Designing a minibinder for a DUF4412 protein

The target is a DUF4412 domain-containing protein from Salibacter.

Target sequence: MKKILLSFFAFLLTGFVYSQSFEGVIEFKIESPGIDESMKSMMPKKTTSFIKDQKVRTEMDNPMTGKSITIVDNEQKKVFQLMNMGGAKKCIVIDIDDEDENKESEINKLEETKEIAGYTCKKVEIIQDENITIAWVTDEIQAPANRKFNEKLDGFPLSYEVENNGITMIMTATNVEEKRVNDSKFVVPQGYEKISMEKAQQMMMGQ

Starting binder: MTEKEIERFMKAFNLAQIVVLKKQGKNNDYDLDPNFSPLKILALLVAVMEKAEDDLTSEELYDEFEDAYDEFFGDD

All structures and effects on binding described here are computed by a model, not measured.

Each round alters the parent, the best design so far. What does M10K+Y30L+S58N do, given that binder M10 touches target T65, loop residue Y30 rests on target K103, and S58 hydrogen-bonds to the backbone of target M204? The modelled interaction stays about the same, and the parent is kept. K10 only grazes target M64, L30 settles among target I126, F149, K152 and L153, and N58 preserves the backbone bond. The leucine's new nonpolar surroundings bring no net gain in this combination.

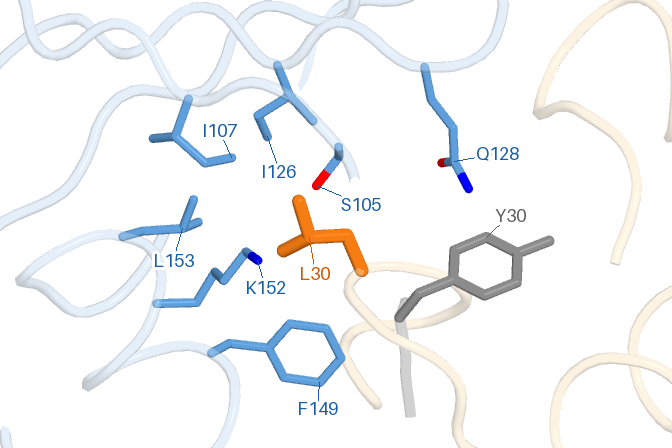
Y30L near target I126, F149, K152 and L153, with the old side chain gray, the new one orange and target residues blue. These views use one predicted model apiece and draw its polar contacts as dashes; some don't hold up in repeat predictions, and the text doesn't count them.

In the binder's first helix, F9 lies against target M42 and M64, while P34 in the second meets target V56 and S58 in the third bonds to target M204. How does F9A+P34V+S58T fare? It makes little difference to the modelled interaction, so the parent stays. A9 hardly reaches the target, V34 adds target T70, V72 and a backbone bond to T58, and binder T58 leans on target M205. Either the phenylalanine is dispensable or the valine makes up for it.

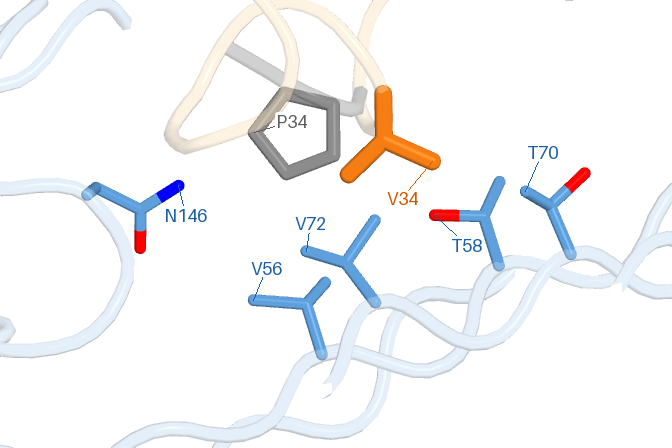
P34V with target V56, T58, T70 and V72.

What about G25K+Y30L+F72M? Binder G25 just brushes target I94 and D95, Y30 touches target K103, and F72, in the third helix, covers target V162, N164 and I167. The modelled interaction gets stronger, and this design becomes the parent. K25 lies along target I94 and bonds to the backbone of D95, as a long chain with a polar tip can and glycine cannot. L30 has no steady partner, while M72 keeps target N164 and I167 and adds a backbone bond to N164. Y30L brought no gain in its earlier company, which points toward the other substitutions without separating them.

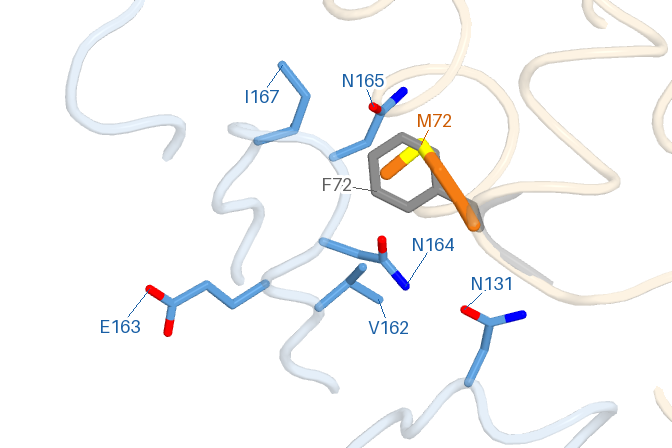
F72M with target V162, N164 and I167.

Binder F13, in the first helix, contacts target M60 and S68, loop residue D33 touches target F149 and bonds to Y160, and Y62, in the third helix, meets target Q201 and M205. Where does F13A+D33Y+Y62E lead? To a weaker modelled interaction, and it is dropped. A13 has no lasting contact, Y33 turns to target V56 and A145, and E62 bonds to target Q201 while staying beside M205. Losing the ring against M60, losing the bond to Y160 and adding a charge at 62 are all plausible causes.

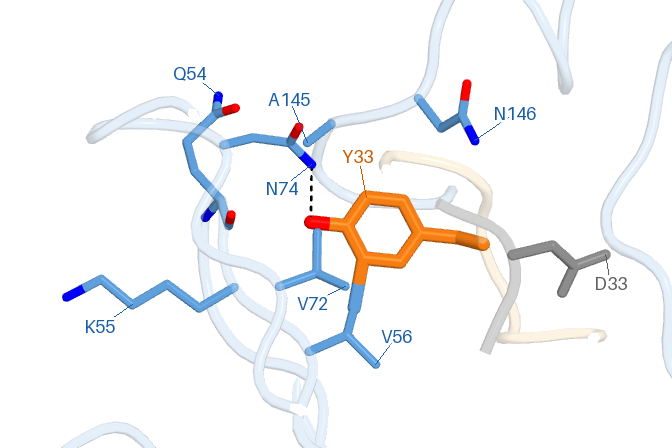
D33Y with target V56, A145 and N146.

How does the design respond to F36L+E50R+S58N? In the second helix, binder F36 touches target T133 and Y160, and E50 touches target I35 and M39, bonding to the backbone of D36 despite their shared negative charge. Binder S58 sits at target M204 and M205. The modelled interaction holds level, and the parent remains. L36 retains target Y160, N58 retains the bond to M204, and R50 swings to target I167 and the backbone of N165. Removing the like-charge pairing may be offset by the contacts given up.

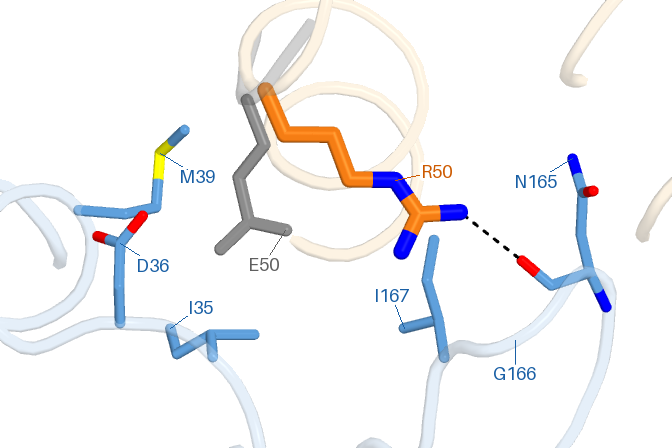
E50R with target I35, D36, N165 and I167.

The next round is M10Q+K25Y+N28H. Binder M10 touches target T65 and N84, K25 engages target I94 and D95, and loop residue N28 bonds to the backbone of target D100. What follows? No real change in the modelled interaction, and no new parent. Q10 keeps target T65, Y25 reaches target V79 and F149, and both Y25 and H28 bond to target D97. This stretch seems able to swap one set of partners for another.

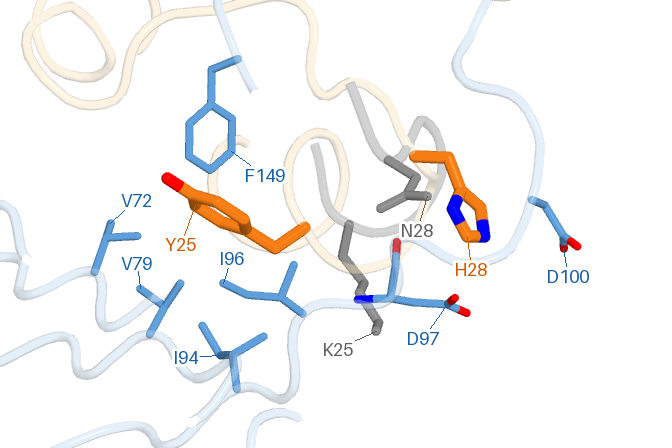
N28H and K25Y with target V79, I94, D97, D100 and F149.

What comes of E50F+Y62R+M72Y, when binder E50 sits by target I35, D36 and M39, Y62 by target Q201 and M205, and M72 by target N164 and I167? The modelled interaction is much as before, so nothing is carried forward. F50 rests on target I35 and I167, R62 on M205, and Y72 on V162, E163 and N164. Arginine's long carbon chain may stand in for the ring at 62, and the new aromatics bring no evident benefit.

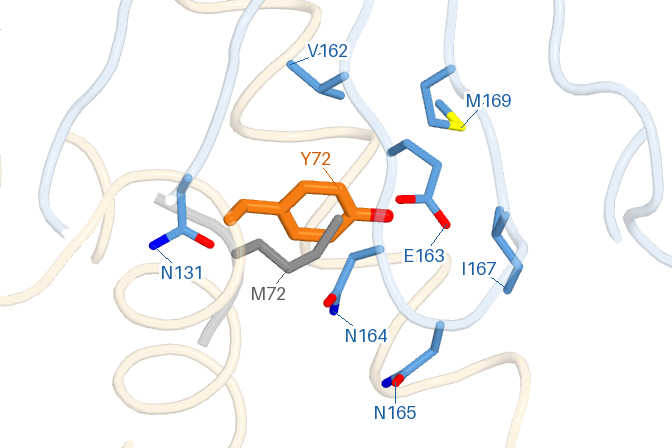
M72Y with target V162, E163 and N164.

Binder N14, in the first helix, touches target M83 and M204 and bonds to the backbone of N84. L39, in the second, nestles among target Y160, V162, M169 and M171, and E50 adjoins target D36. How does N14F+L39I+E50K compare? The modelled interaction neither strengthens nor weakens, and the parent stands. F14 trades its bond for contact with target M85, I39 keeps the leucine's partners and adds I170, and K50 is nearly free of the target. Isoleucine probably fits because it matches leucine's size and nonpolar character.

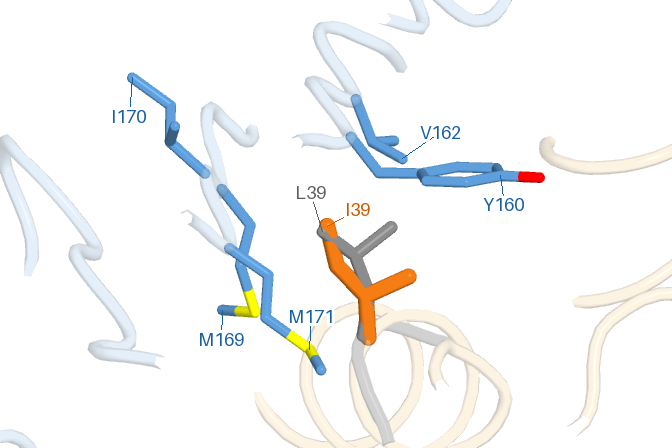
L39I with target Y160, V162, M169, I170 and M171.

What happens with K22V+F36M+Y62E? Binder K22, in the first helix, touches target M197, F36 touches target T133 and Y160, and Y62 touches target Q201 and M205. The modelled interaction gets far weaker, and the variant is discarded. The model cannot place this binder reliably, so there are no new contacts to explain the drop. Y62E has appeared in a weakened design before, but either companion could contribute.

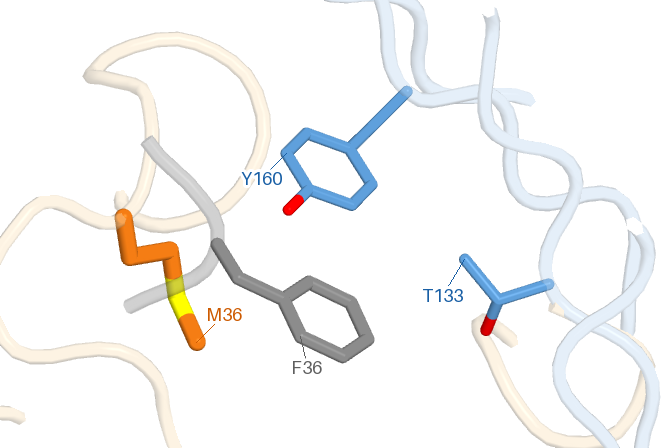
F36M, laid onto the parent's pose, with target T133 and Y160.

Now take F9Y+I18L+P38Q. Binder F9 contacts target M42 and T65, I18 in the first helix contacts target A200, and P38 in the second contacts target T47, M60 and M171. Which way does it go? The modelled interaction strengthens, making this the new parent. Y9 keeps its ring contacts, extends to target M64, and bonds to N62 and the backbone of M42. L18 lies against target M197, Q201 and M204, while Q38 retains only M60. Leucine suits a methionine-rich surface, and both it and glutamine favor helices more than the residues they replace, though the credit cannot be divided.

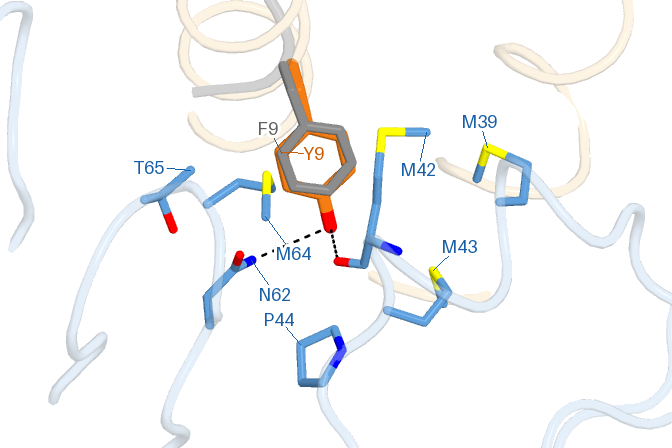
F9Y with target M42, N62, M64 and T65.

What is the effect of L21V+L42Y+M72V? Binder L21, in the first helix, meets target Q81 and I94. L42, in the second, sits among target I30, M43, P44, M60 and M169, and M72 meets target N164 and I167. The result is a weaker modelled interaction, so the parent is retained. V21 keeps its partners and adds target M197, Y42 loses target I30, and V72 makes backbone bonds but leaves target I167. The nonpolar pocket around 42 may suit a polar-tipped ring poorly, and valines are also less comfortable in helices.

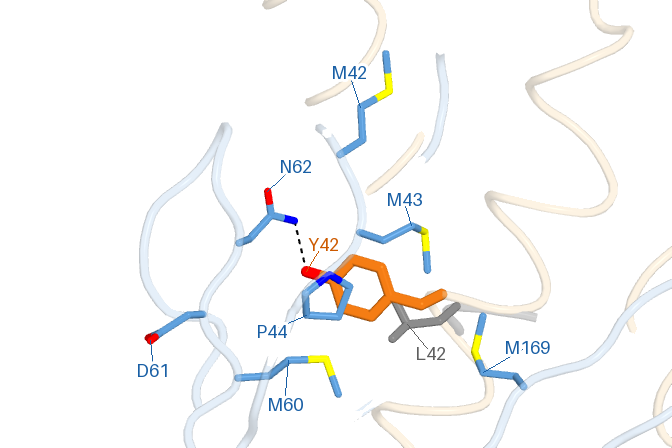
L42Y with target M43, P44, M60 and M169.

Binder E50 touches target D36 and M39, Y62 touches target M205, and G74, in the tail, skims target Q128, D129 and N131. What does E50L+Y62E+G74K yield? The modelled interaction weakens, and the substitutions are left behind. L50 retains only target M39, E62 bonds to target Q201 beside M205, and K74 stays as detached as the glycine. Other replacements at 50 were tolerated, whereas each design with Y62E has declined. That makes the glutamate suspect, although its contacts do not show why.

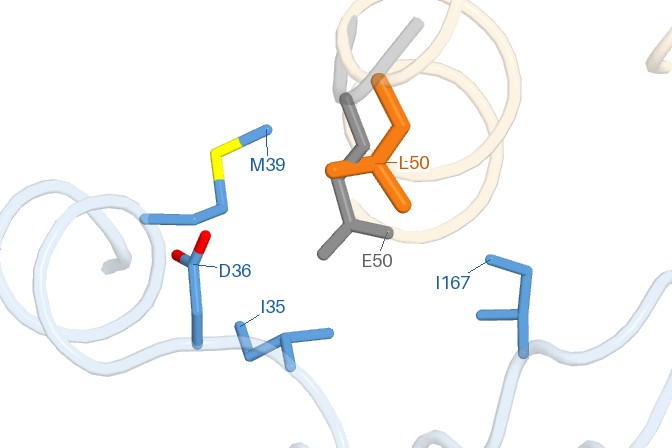
E50L with target I35, D36, M39 and I167.

How about Y9S+L45M+E71V? Binder Y9 bonds to target M42 and N62, L45 in the second helix scarcely reaches target M39, and E71 in the third bonds to target N131 and N165. The modelled interaction is essentially unchanged, as is the parent. S9 and M45 both touch target M64, and V71 rests on N165. The tyrosine's bonds appear dispensable, unless the methionine compensates for them.

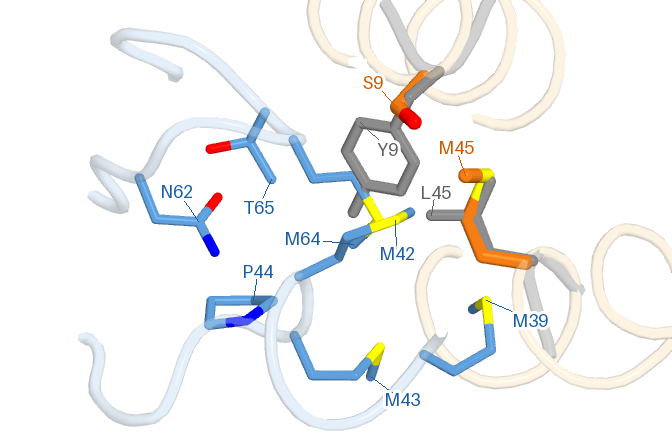
Y9S and L45M with target M42, N62, M64 and T65.

Binder L30 now touches target I94, L39 sits among target Y160, V162, M169 and M171, and A43, in the second helix, grazes M169. What does L30Q+L39Q+A43D bring? A weaker modelled interaction, which leaves the parent in place. Q30 meets target I96 and bonds to the backbone of D95. Q39 keeps the leucine's partners and bonds to the backbone of target M169, while D43 hovers near V162 and M169. Polar groups give up water when buried against nonpolar surfaces, a cost the new bonds probably fail to repay.

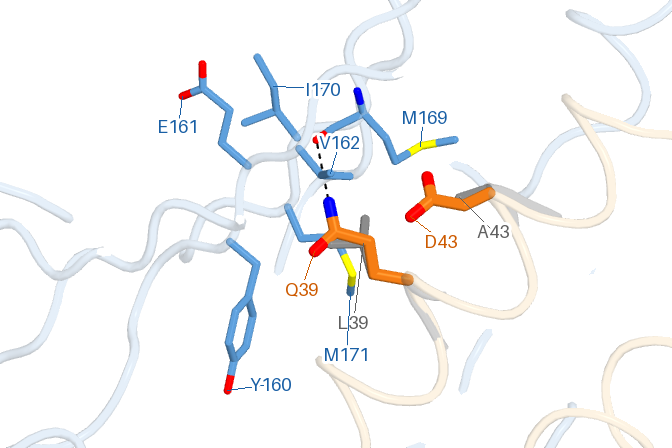
L39Q and A43D with target Y160, V162, M169 and M171.

And I6M+L30I+L39I, where binder I6 in the first helix brushes target M64, L30 touches target I94, and L39 occupies the patch around target M169? The modelled interaction barely moves, and the parent carries on. M6 settles against target M64, I30 adds target V79 and I96, and I39 again adds I170. Set beside the previous round, this suggests that staying nonpolar here matters more than exact shape.

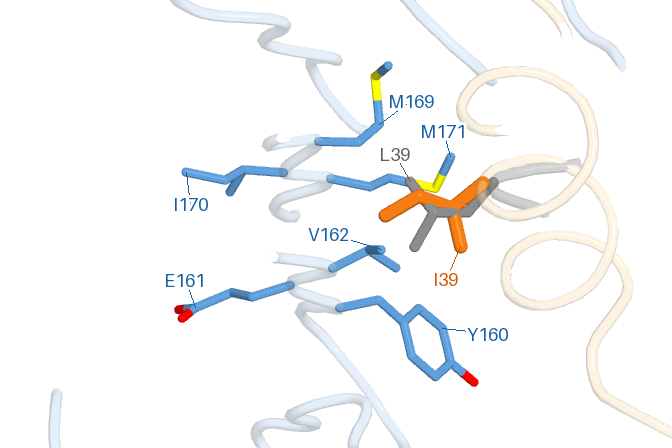
L39I with target Y160, V162, M169, I170 and M171.

What does the target make of L18Y+L21M+Q38Y? Binder L18 contacts target M197, Q201 and M204, L21 contacts target Q81 and I94, and Q38 contacts target M60. The modelled interaction comes out about even, so the parent is not replaced. Y18 adds bonds to target M197 and Q201, M21 keeps the same partners, and Y38 spreads over target T58, M60, S68 and T70, bonding to T70. Binder K22 meanwhile loses target M197 and its bond to Q201, which may cancel the gains.

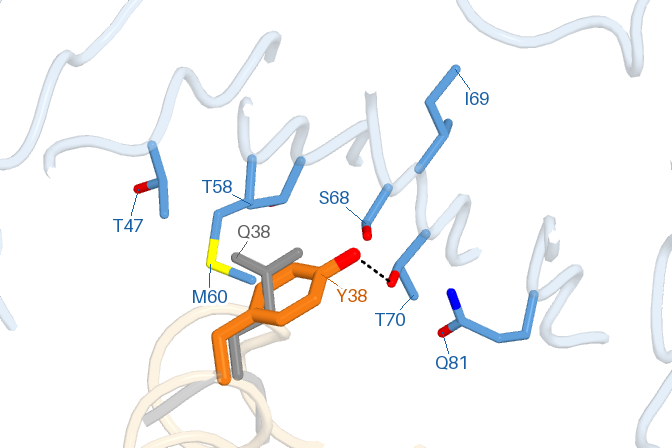
Q38Y with target T58, M60, S68 and T70.

Binder Y9 bonds to target M42 and N62, and loop residue D29 lightly touches target N102. N35, in the second helix, meets target F28 and M171 and bonds to T47 and S49. How does Y9F+D29E+N35A turn out? The modelled interaction remains comparable, and the parent is kept. F9 contacts target M42 and T65, E29 bonds to target Q128, and A35 retains F28. Reverting position 9 has no clear cost here, hinting that the earlier gain owed more to I18L or P38Q.

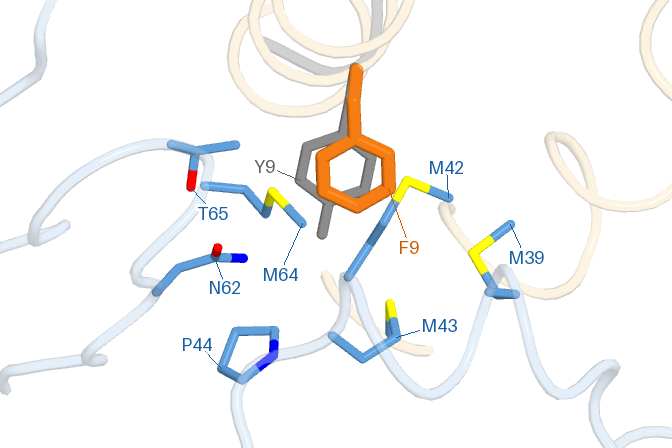
Y9F with target M42, N62, M64 and T65.

What results from Q17S+L18P+L42M? Binder Q17, in the first helix, bonds to target Q81 and touches M83, L18 lies on target M197, Q201 and M204, and L42 fills the pocket by target I30 and M60. The modelled interaction becomes much weaker, and the variant is rejected. S17 falls short of its partners, P18 touches target I92 and M204, and M42 keeps all of the leucine's contacts. Proline lacks the backbone hydrogen a helix needs, so distortion of the first helix, together with the lost bond to Q81, is the likeliest explanation.

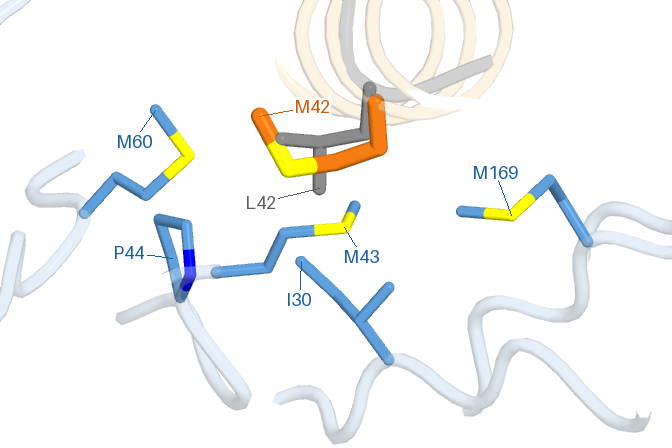
L42M with target I30, M43, P44, M60 and M169.

The best design overall carries G25K+Y30L+F72M and F9Y+I18L+P38Q. Its modelled interaction is stronger than the starting binder's, and its interface is predicted with confidence.

Final binder: MTEKEIERYMKAFNLAQLVVLKKQKKNNDLDLDPNFSQLKILALLVAVMEKAEDDLTSEELYDEFEDAYDEMFGDD

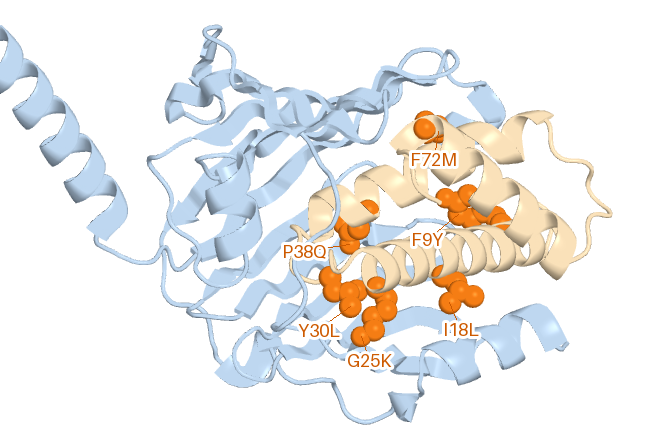
The final complex, with the target pale blue, the binder pale orange and side chains that differ from the start as orange spheres.

What does this target want from a binder? The predictions favor nonpolar side chains against its methionine-rich surfaces, though every substitution was judged in company with others. In the binder's second helix, they favor leucine or isoleucine at 39, against target Y160, V162, M169 and M171, and leucine at 42, against I30, M43 and M60. In the first helix, they favor F13 on target M60, Q17 bonded to Q81, and leucine at 18 and 21, with K22 and K25 reaching polar partners nearby. Methionine or an aromatic ring suits binder position 72, beside target N164, while positions 9, 10, 50 and 58 accept varied chemistry.

The predictions argue against proline within the first helix, short side chains at 13 and 17, polar groups at 39, 42 and 43, and glutamate at 62. Extra hydrogen bonds or contacts do not by themselves ensure stronger predicted binding.